A surface crowded with both positive and negative charges poses an awkward problem for a binder, since a side chain that suits one residue may repel its neighbour. The site considered here, on small ribosomal subunit protein uS17 from the TACK group, was of this kind: strands and loops bearing glutamates, lysines and arginines, with a few hydrophobic residues among them.

Target sequence: MSLRKLPDYIVRDVNPPSSECNDKNCPWHGKINLRKGILEGEVISTKMTGTVTVLVEYLLYSKKYNRYERRRSKIHAHLPPCITVKEGDKVRIAEVRRLAKTVSHVVVGTLSKQS

Starting nanobody sequence: QVQLVESGGGLVQPGGSLRLSCAASGFDLRDYNLGWYRQAPGKQRELVARFIGDFDEYYADSVKGRFTISGDNAKNTVYLQMNSLKPEDTAVYYCNAYNFFRGSSGGDYDYWGQGTQVTVSS

Computed backbone of the complex, before any changes:
């Protein structure tokens, strides 16, 4: 299966997949629609097959204080078989339709090493 | 200039204890998510401990119950208390800090220290 053309803001500084896959939920090889919810985070669990737990950071605007506050939460994300991660890897995830009760994101890939 | 400097490594017998320190300069620890990694010879670097939030921590299964991450904001320093050390804990230990929102000209989203060697041997 050939790679999809994905918007730059999704794939910028992201390592491409290491192999091909037939996963319909893969952002690179499938047809799943990626929503605007793009987040970066750190993988903190790989214990579930096909799913990772990602510690994400996001900004939450406070109307009361007229400023952004940095927040953290855990998100379960679908891991396509063409993408290899381990705990401690920094990754980008994208929001998708609900794939399971607790899974509404998919891993796009690992972030490029800067140092 | 952002720097992370690890210290406190050394040679210790099995069952012993060490406390590693990571002193940060050039930024406030509260603006970054701090954690510890380690790398044994011939192995990939692995996450050992990370602050998840203000009151929660991640530990690798191999170190749970033996290692404790803590911080001292007044000293801008993060610690790793390592108890009941085993030979398989032998590695270079690295401090890591990240913040995905602190982009700047010439800046990265994360920073690493140079590492401190921990050797557990009889």
């Amino acid at each position: 299966m050939s790679l999809r053309k994905l918007p730059d803001y999704i794939v910028r500084d992201v390592n491409p997949p290491s192999s091909e896959c037939n996963d319909k939920n893969c952002p690179w090889h499938g047809k799943i629609n990626l929503r605007k919810g793009i987040l970066e985070g750190e993988v903190i669990s790989t214990k579930m097959t096909g799913t990772v737990t990602v510690l994400v950071e996001y900004l939450l605007y406070s109307k009361k204080y007229n400023r952004y506050e940095r927040r953290r939460s855990k998100i379960h994300a679908h891991l396509p078989p063409c993408i290899t991660v381990k705990e401690g890897d920094k990754v980008r995830i994208a929001e998708v339709r609900r794939l399971a009760k607790t899974v509404s994101h998919v891993v796009v890939g690992t972030l490029s090493k800067q140092s | 200039q952002v720097q992370l400097v690890e210290s406190g490594g050394g040679l210790v017998q099995p069952g012993g204890s060490l406390r590693l320190s990571c002193a940060a300069s050039g930024f406030d620890l509260r603006d970054y998510n701090l954690g510890w990694y380690r790398q044994a010879p011939g192995k990939q670097r692995e996450l050992v401990a990370r602050f998840i939030g203000d009151f929660d921590e991640y530990y690798a299964d191999s170190v749970k119950g033996r290692f404790t991450i803590s911080g001292d904001n007044a000293k801008n320093t993060v610690y790793l208390q390592m108890n009941s050390l085993k030979p398989e804990d032998t590695a270079v230990y690295y401090c890591n800090a990240y913040n995905f929102f602190r982009g700047s000209s010439g800046g990265d989203y994360d920073y690493w220290g140079q590492g401190t060697q921990v050797t557990v041997s009889s």

All structures and binding outcomes described here came from computation, not experiment. Residues are numbered sequentially along each chain, without an antibody numbering scheme. Each candidate was made from the best design so far, called the current lead, and compared with it.

## Candidate 1: N33Y

Under the N33Y variant, interaction with the target was predicted to be strongly disfavoured. The binder's Asn33, in CDR1, had rested against target Arg72. With tyrosine there, no reliable binding arrangement emerged, leaving no contacts to explain the loss. The starting design remained the lead.

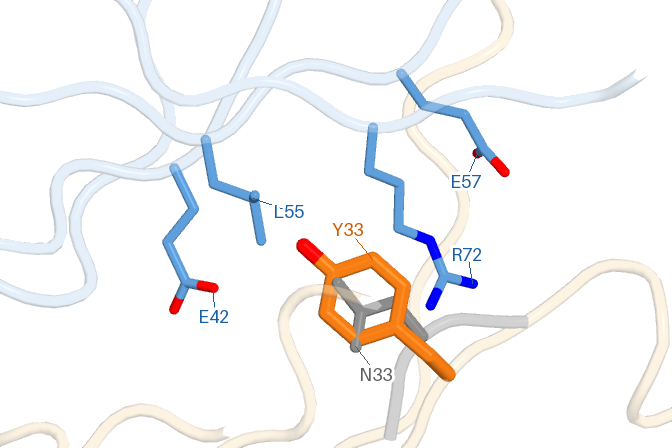
The N33Y swap, with the old side chain in gray, the new one in orange and target Glu42, Leu55, Glu57 and Arg72 in blue. In every panel, a dashed line is a polar contact in that particular model; the text follows the consensus of the predictions, so the two can differ.

## Candidate 2: I52L

Applied to CDR2, I52L was predicted to benefit binding. Isoleucine had touched target Leu55 and Lys74, whereas leucine lay against target Ile44 and Leu55. Moving the branch one carbon outward probably gave a better fit to this hydrophobic pair. This candidate became the current lead.

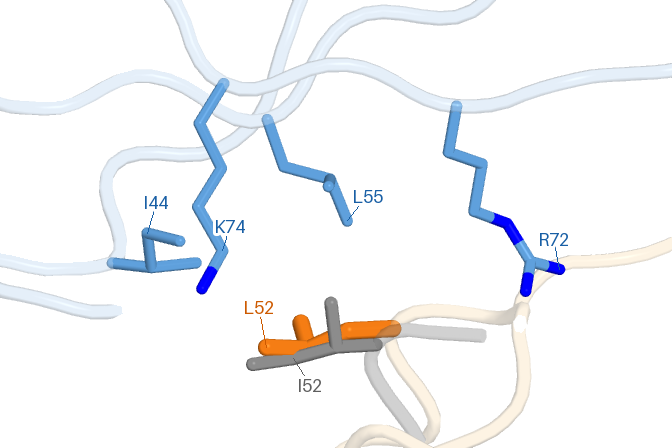
I52L beside target Ile44, Leu55, Arg72 and Lys74.

## Candidate 3: D108Y

Modelling suggested that, upon D108Y in CDR3, the binder lost affinity. Aspartate had only grazed target Lys113. Tyrosine reached target Lys90, Leu111, Ser112 and Lys113, and its backbone hydrogen-bonded to that of target Gln114. However, the binder shifted, losing hydrogen bonds to target Arg70, Lys86 and Lys90, which may have outweighed the gains. The swap was dropped.

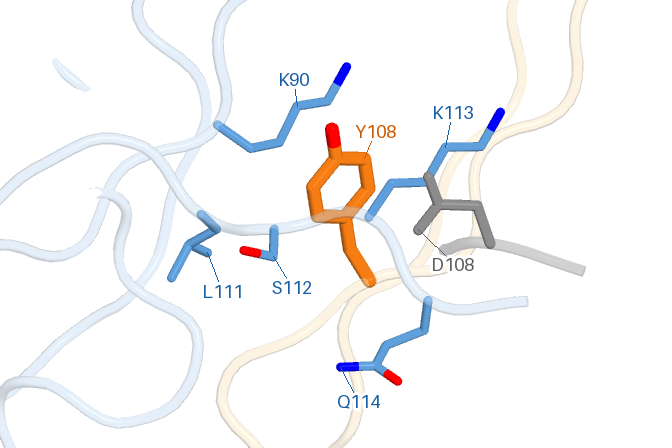
D108Y with target Lys90 and Leu111 through Gln114, the old binder overlaid on the new pose.

## Candidate 4: F101L and D110Q

When introduced together into CDR3, F101L and D110Q improved predicted binding. Leucine kept phenylalanine's contacts with target Glu57, Tyr58 and Leu59 and also reached Arg70, so a ring seemed unnecessary there. Glutamine replaced aspartate's salt bridges to target Lys90 and Lys113 with a hydrogen bond to Lys90. Neither swap could be credited alone, and both entered the current lead.

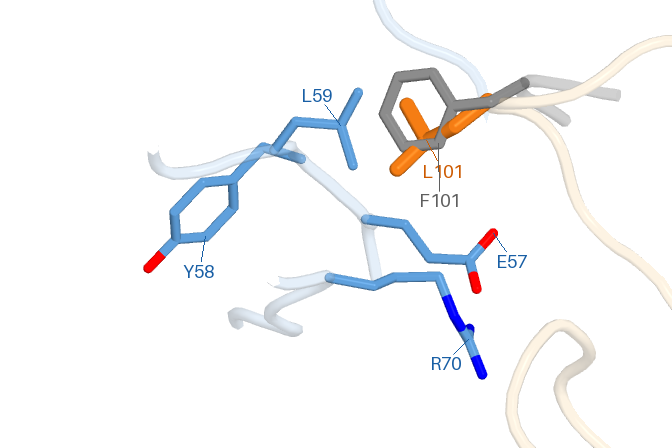
F101L beside target Glu57, Tyr58, Leu59 and Arg70.

## Candidate 5: D108L

With D108L in place, predicted binding fell. The binder's Asp108 had no stable target partner, and leucine gained contact with target Lys90. Meanwhile, binder Asn96 lost its hydrogen bond to that lysine, and binder Tyr109 left both it and target Leu111. Leucine may have displaced more useful neighbours, and aspartate stayed.

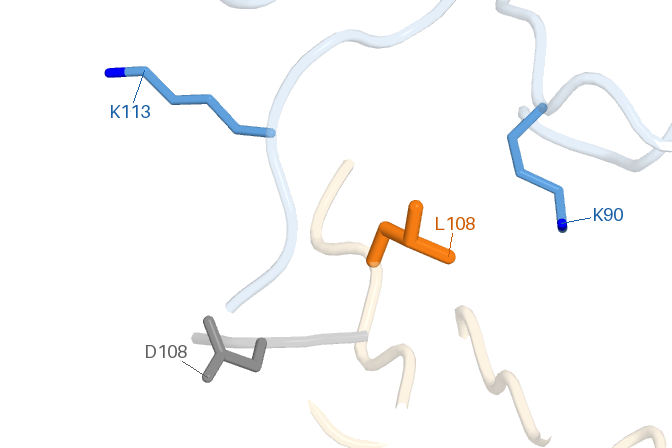
D108L near target Lys90 and Lys113, the old binder overlaid on the new pose.

## Candidate 6: Y58Q

Under the Y58Q variant, the modelled interaction was heavily disfavoured. The binder's Tyr58, in CDR2, had both leaned on and hydrogen-bonded to target Glu87. Glutamine kept the bond and added another to the backbone of target Ile44, but gave up the packing against Glu87. Binder Phe100 also lost its backbone bond to target Glu57. A flexible amide apparently could not replace the ring, so tyrosine was retained.

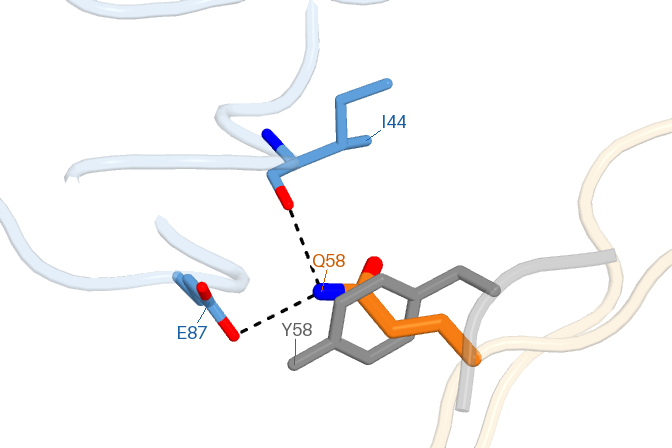
Binder Y58Q beside target Ile44 and Glu87.

## Candidate 7: N33H and D56N

Applied together, N33H and D56N were predicted to be highly detrimental to binding. Histidine hydrogen-bonded to target Glu57 and Arg72, which binder Asn33 had only brushed. In CDR2, however, neutralizing Asp56 removed its salt bridge to target Lys74. That loss was a plausible cause, though the pairing left it unproven. Neither swap was kept.

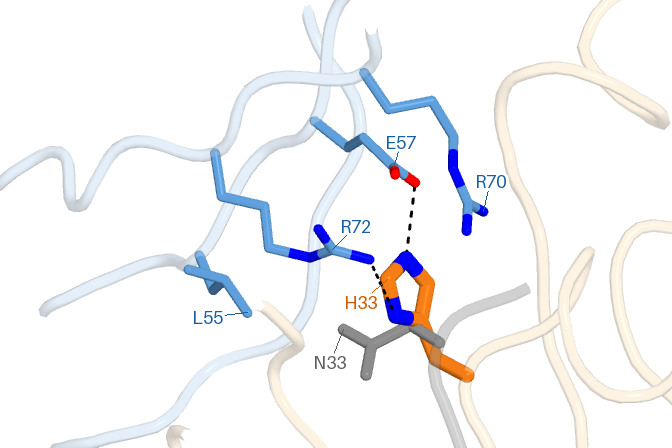
N33H among target Leu55, Glu57, Arg70 and Arg72.

## Candidate 8: R50L and F100T

Modelling suggested that, upon R50L and F100T, the binder lost much affinity. In CDR2, leucine still touched target Glu42 but could not reproduce arginine's salt bridge. In CDR3, threonine added hydrogen bonds to target Glu40 and Glu57 while surrendering phenylalanine's contacts with target Gly41, Lys90 and Leu111. Either loss could have been responsible, and both swaps were discarded.

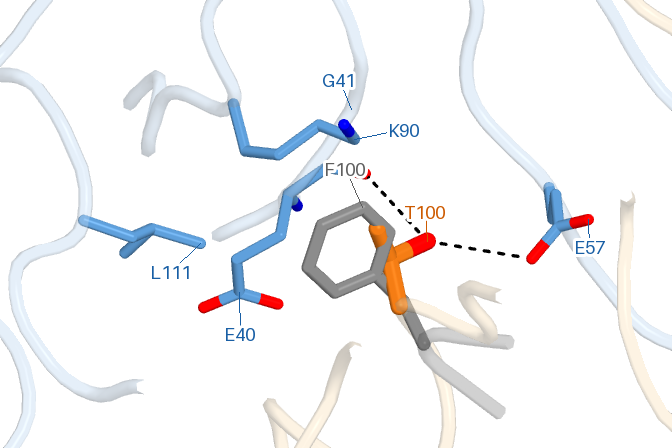
F100T with target Glu40, Gly41, Glu57, Lys90 and Leu111.

## Candidate 9: L101P

When introduced into the current lead, L101P severely impaired predicted binding. Leucine had covered target Glu57, Tyr58, Leu59 and Arg70, whereas proline made no lasting contact. The backbone bond from binder Phe100 to target Glu57 also vanished, suggesting that proline's rigid ring distorted CDR3. Leucine stayed.

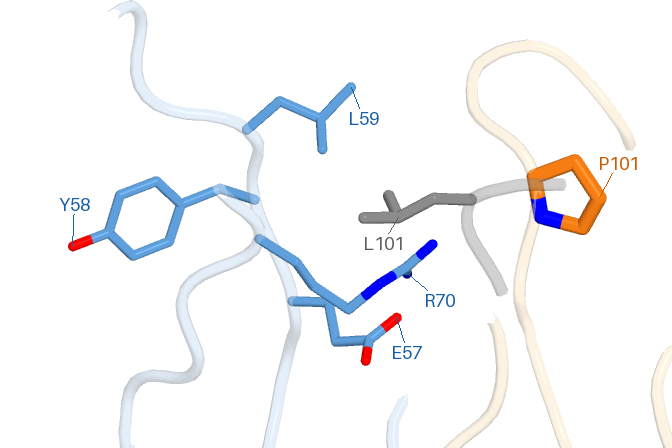
L101P with target Glu57, Tyr58, Leu59 and Arg70.

## Candidate 10: N33Y

With N33Y in place, predicted binding rose. Where asparagine had made only glancing contacts, tyrosine lay against target Leu55, Glu57 and Arg72 and hydrogen-bonded to the latter two. Its ring and hydroxyl seemed well suited to this partly hydrophobic, partly charged patch. Binder Asp54 also gained a salt bridge to target Arg72, although some contacts elsewhere lapsed. This candidate became the current lead.

The same swap had fared very badly before I52L, F101L and D110Q were present. Its value thus appeared to depend on the background, though the contacts did not reveal which change mattered.

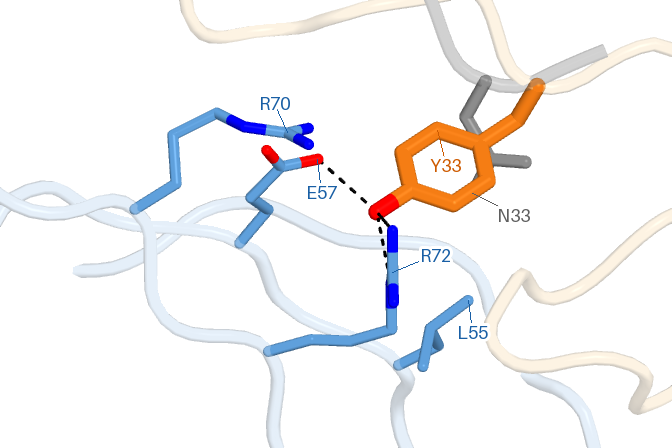
N33Y among target Leu55, Glu57, Arg70 and Arg72.

## Candidate 11: G53E

Under the G53E variant in CDR2, interaction was predicted to be strongly disfavoured. Glycine had scarcely met target Arg72, and glutamate formed a salt bridge with it. However, the adjacent binder Leu52 lost contact with target Ile44 and Leu55. The ion pair probably cost more in hydrophobic packing than it returned, and glycine was kept.

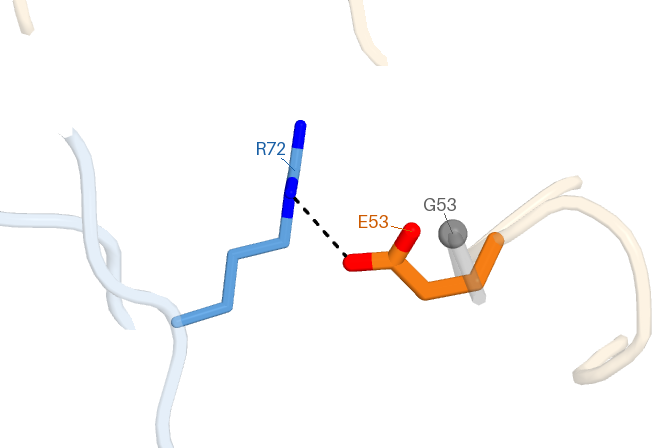
G53E beside target Arg72.

## Candidate 12: R50Q

Applied to the current lead, R50Q was predicted to be very harmful to binding. Binder Arg50 had formed a salt bridge with target Glu42 despite lying near the positive target Lys90. The glutamine variant could not be placed on the target with confidence, so the importance of that bridge remained an inference. Arginine stayed.

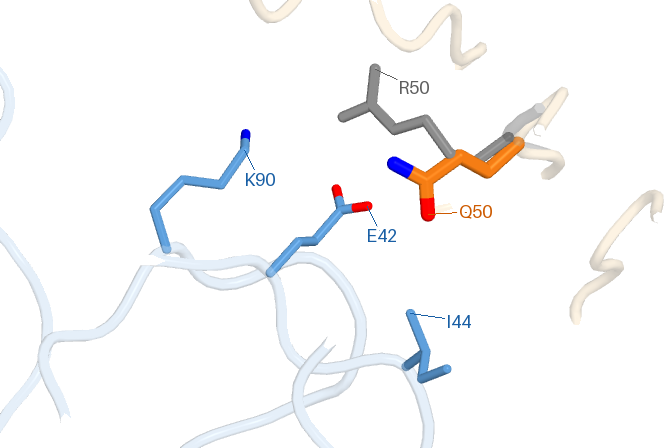
R50Q overlaid on the earlier design's pose, with target Glu42, Ile44 and Lys90.

## Candidate 13: Y58H

Modelling indicated that, upon Y58H, the binder lost a great deal of affinity. Histidine preserved the hydrogen bond to target Glu87 but not tyrosine's packing against target Ile44 and Glu87. As with glutamine, hydrogen bonding seemed insufficient without the larger ring. The swap was rejected.

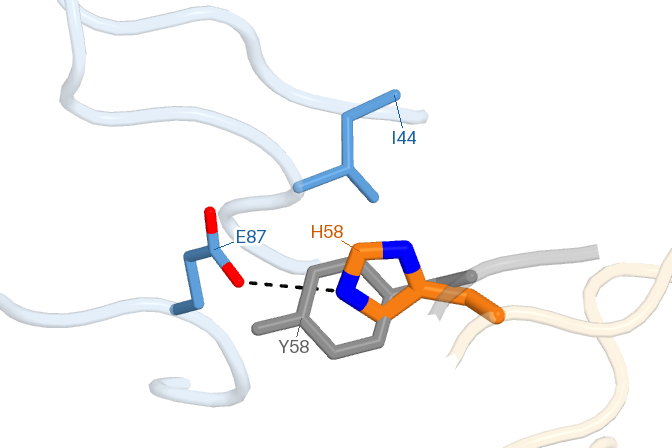
Binder Y58H beside target Ile44 and Glu87.

## Candidate 14: L52I and Q110E

When introduced together, L52I and Q110E greatly impaired predicted binding. Isoleucine kept target Leu55 but lost leucine's contact with target Ile44 and its backbone bond to target Arg72. Glutamate turned a hydrogen bond with target Lys90 into a salt bridge, while binder Tyr109 left target Lys90 and Leu111. The result agreed with the earlier preference for leucine, though blame could not be divided. The lead was unchanged.

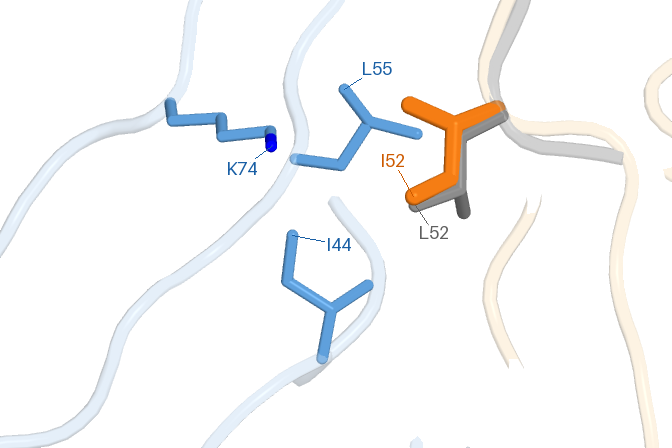
L52I beside target Ile44, Leu55 and Lys74.

## Candidate 15: Y33Q and L101H

With Y33Q and L101H in place, computed binding fell sharply. Of tyrosine's target partners, glutamine retained only Arg72. Histidine hydrogen-bonded to the backbone of target Glu57 but lost leucine's contacts with target Tyr58 and Leu59. Reduced packing at either position could have explained the fall, and neither swap was carried forward.

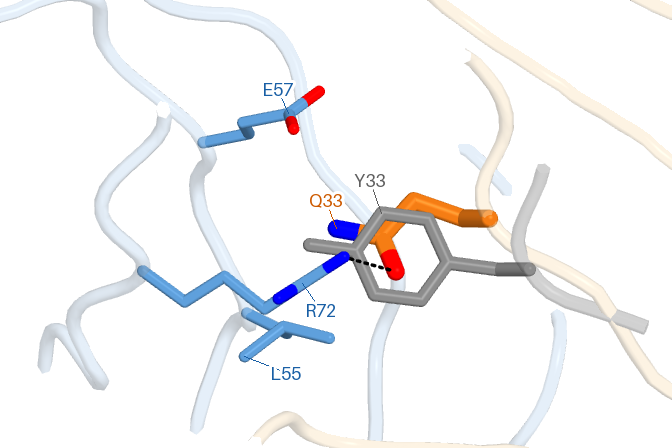
Y33Q with target Leu55, Glu57 and Arg72.

## Candidate 16: G53W and Y98R

Under the combined G53W and Y98R variant, the modelled interaction was strongly disfavoured. Binder Gly53 had skimmed target Arg72, and Tyr98 in CDR3 had rested on target Glu42 and Lys90. No dependable complex emerged, so crowding by tryptophan and repulsion between arginine and that lysine were only conjectures. Both swaps were dropped.

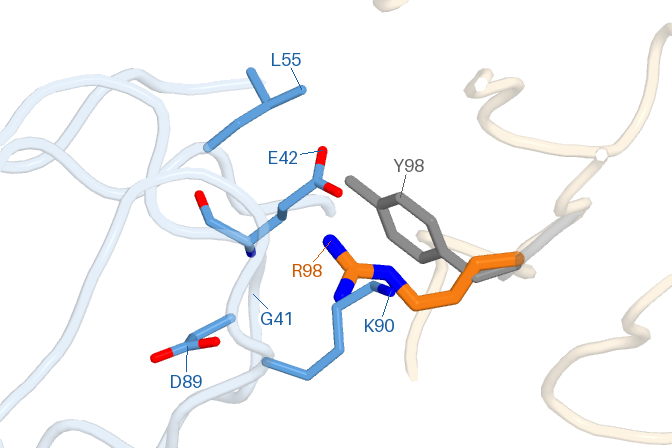
Y98R overlaid on the earlier design's pose, with target Gly41, Glu42, Leu55, Asp89 and Lys90.

## The resulting design

Candidate 10 was the best overall. It carried N33Y, I52L, F101L and D110Q, had a confidently modelled interface and was predicted to bind far better than the starting design.

Final sequence: QVQLVESGGGLVQPGGSLRLSCAASGFDLRDYYLGWYRQAPGKQRELVARFLGDFDEYYADSVKGRFTISGDNAKNTVYLQMNSLKPEDTAVYYCNAYNFLRGSSGGDYQYWGQGTQVTVSS

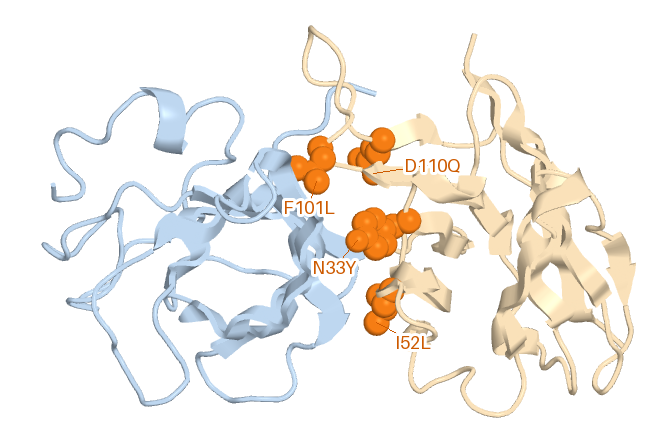
The final complex, with the target in pale blue, the binder in pale orange and side chains that differ from the start as orange spheres.

The predictions favoured side chains that combined packing with polar contacts. On the binder, these were Tyr33 against target Leu55, Glu57 and Arg72, and Tyr58 against target Ile44 and Glu87. They also favoured binder Leu52 on the hydrophobic pair of target Ile44 and Leu55, and binder Arg50 opposite target Glu42.

In CDR3, Tyr98, Phe100 and Tyr109 gathered around target Lys90, while Leu101 covered target Glu57 through Leu59. Hydrogen bonds from binder Tyr37 and Gln110 and salt bridges from binder Asp54 and Asp56 supported the interface, although most of these residues were never tested alone.

The predictions disfavoured proline at binder position 101, bulky hydrophobic residues at 108, glutamate at 53 and loss of the charge at 50. Above all, they favoured preserving existing packing, since an added hydrogen bond or salt bridge seldom appeared to repay its loss.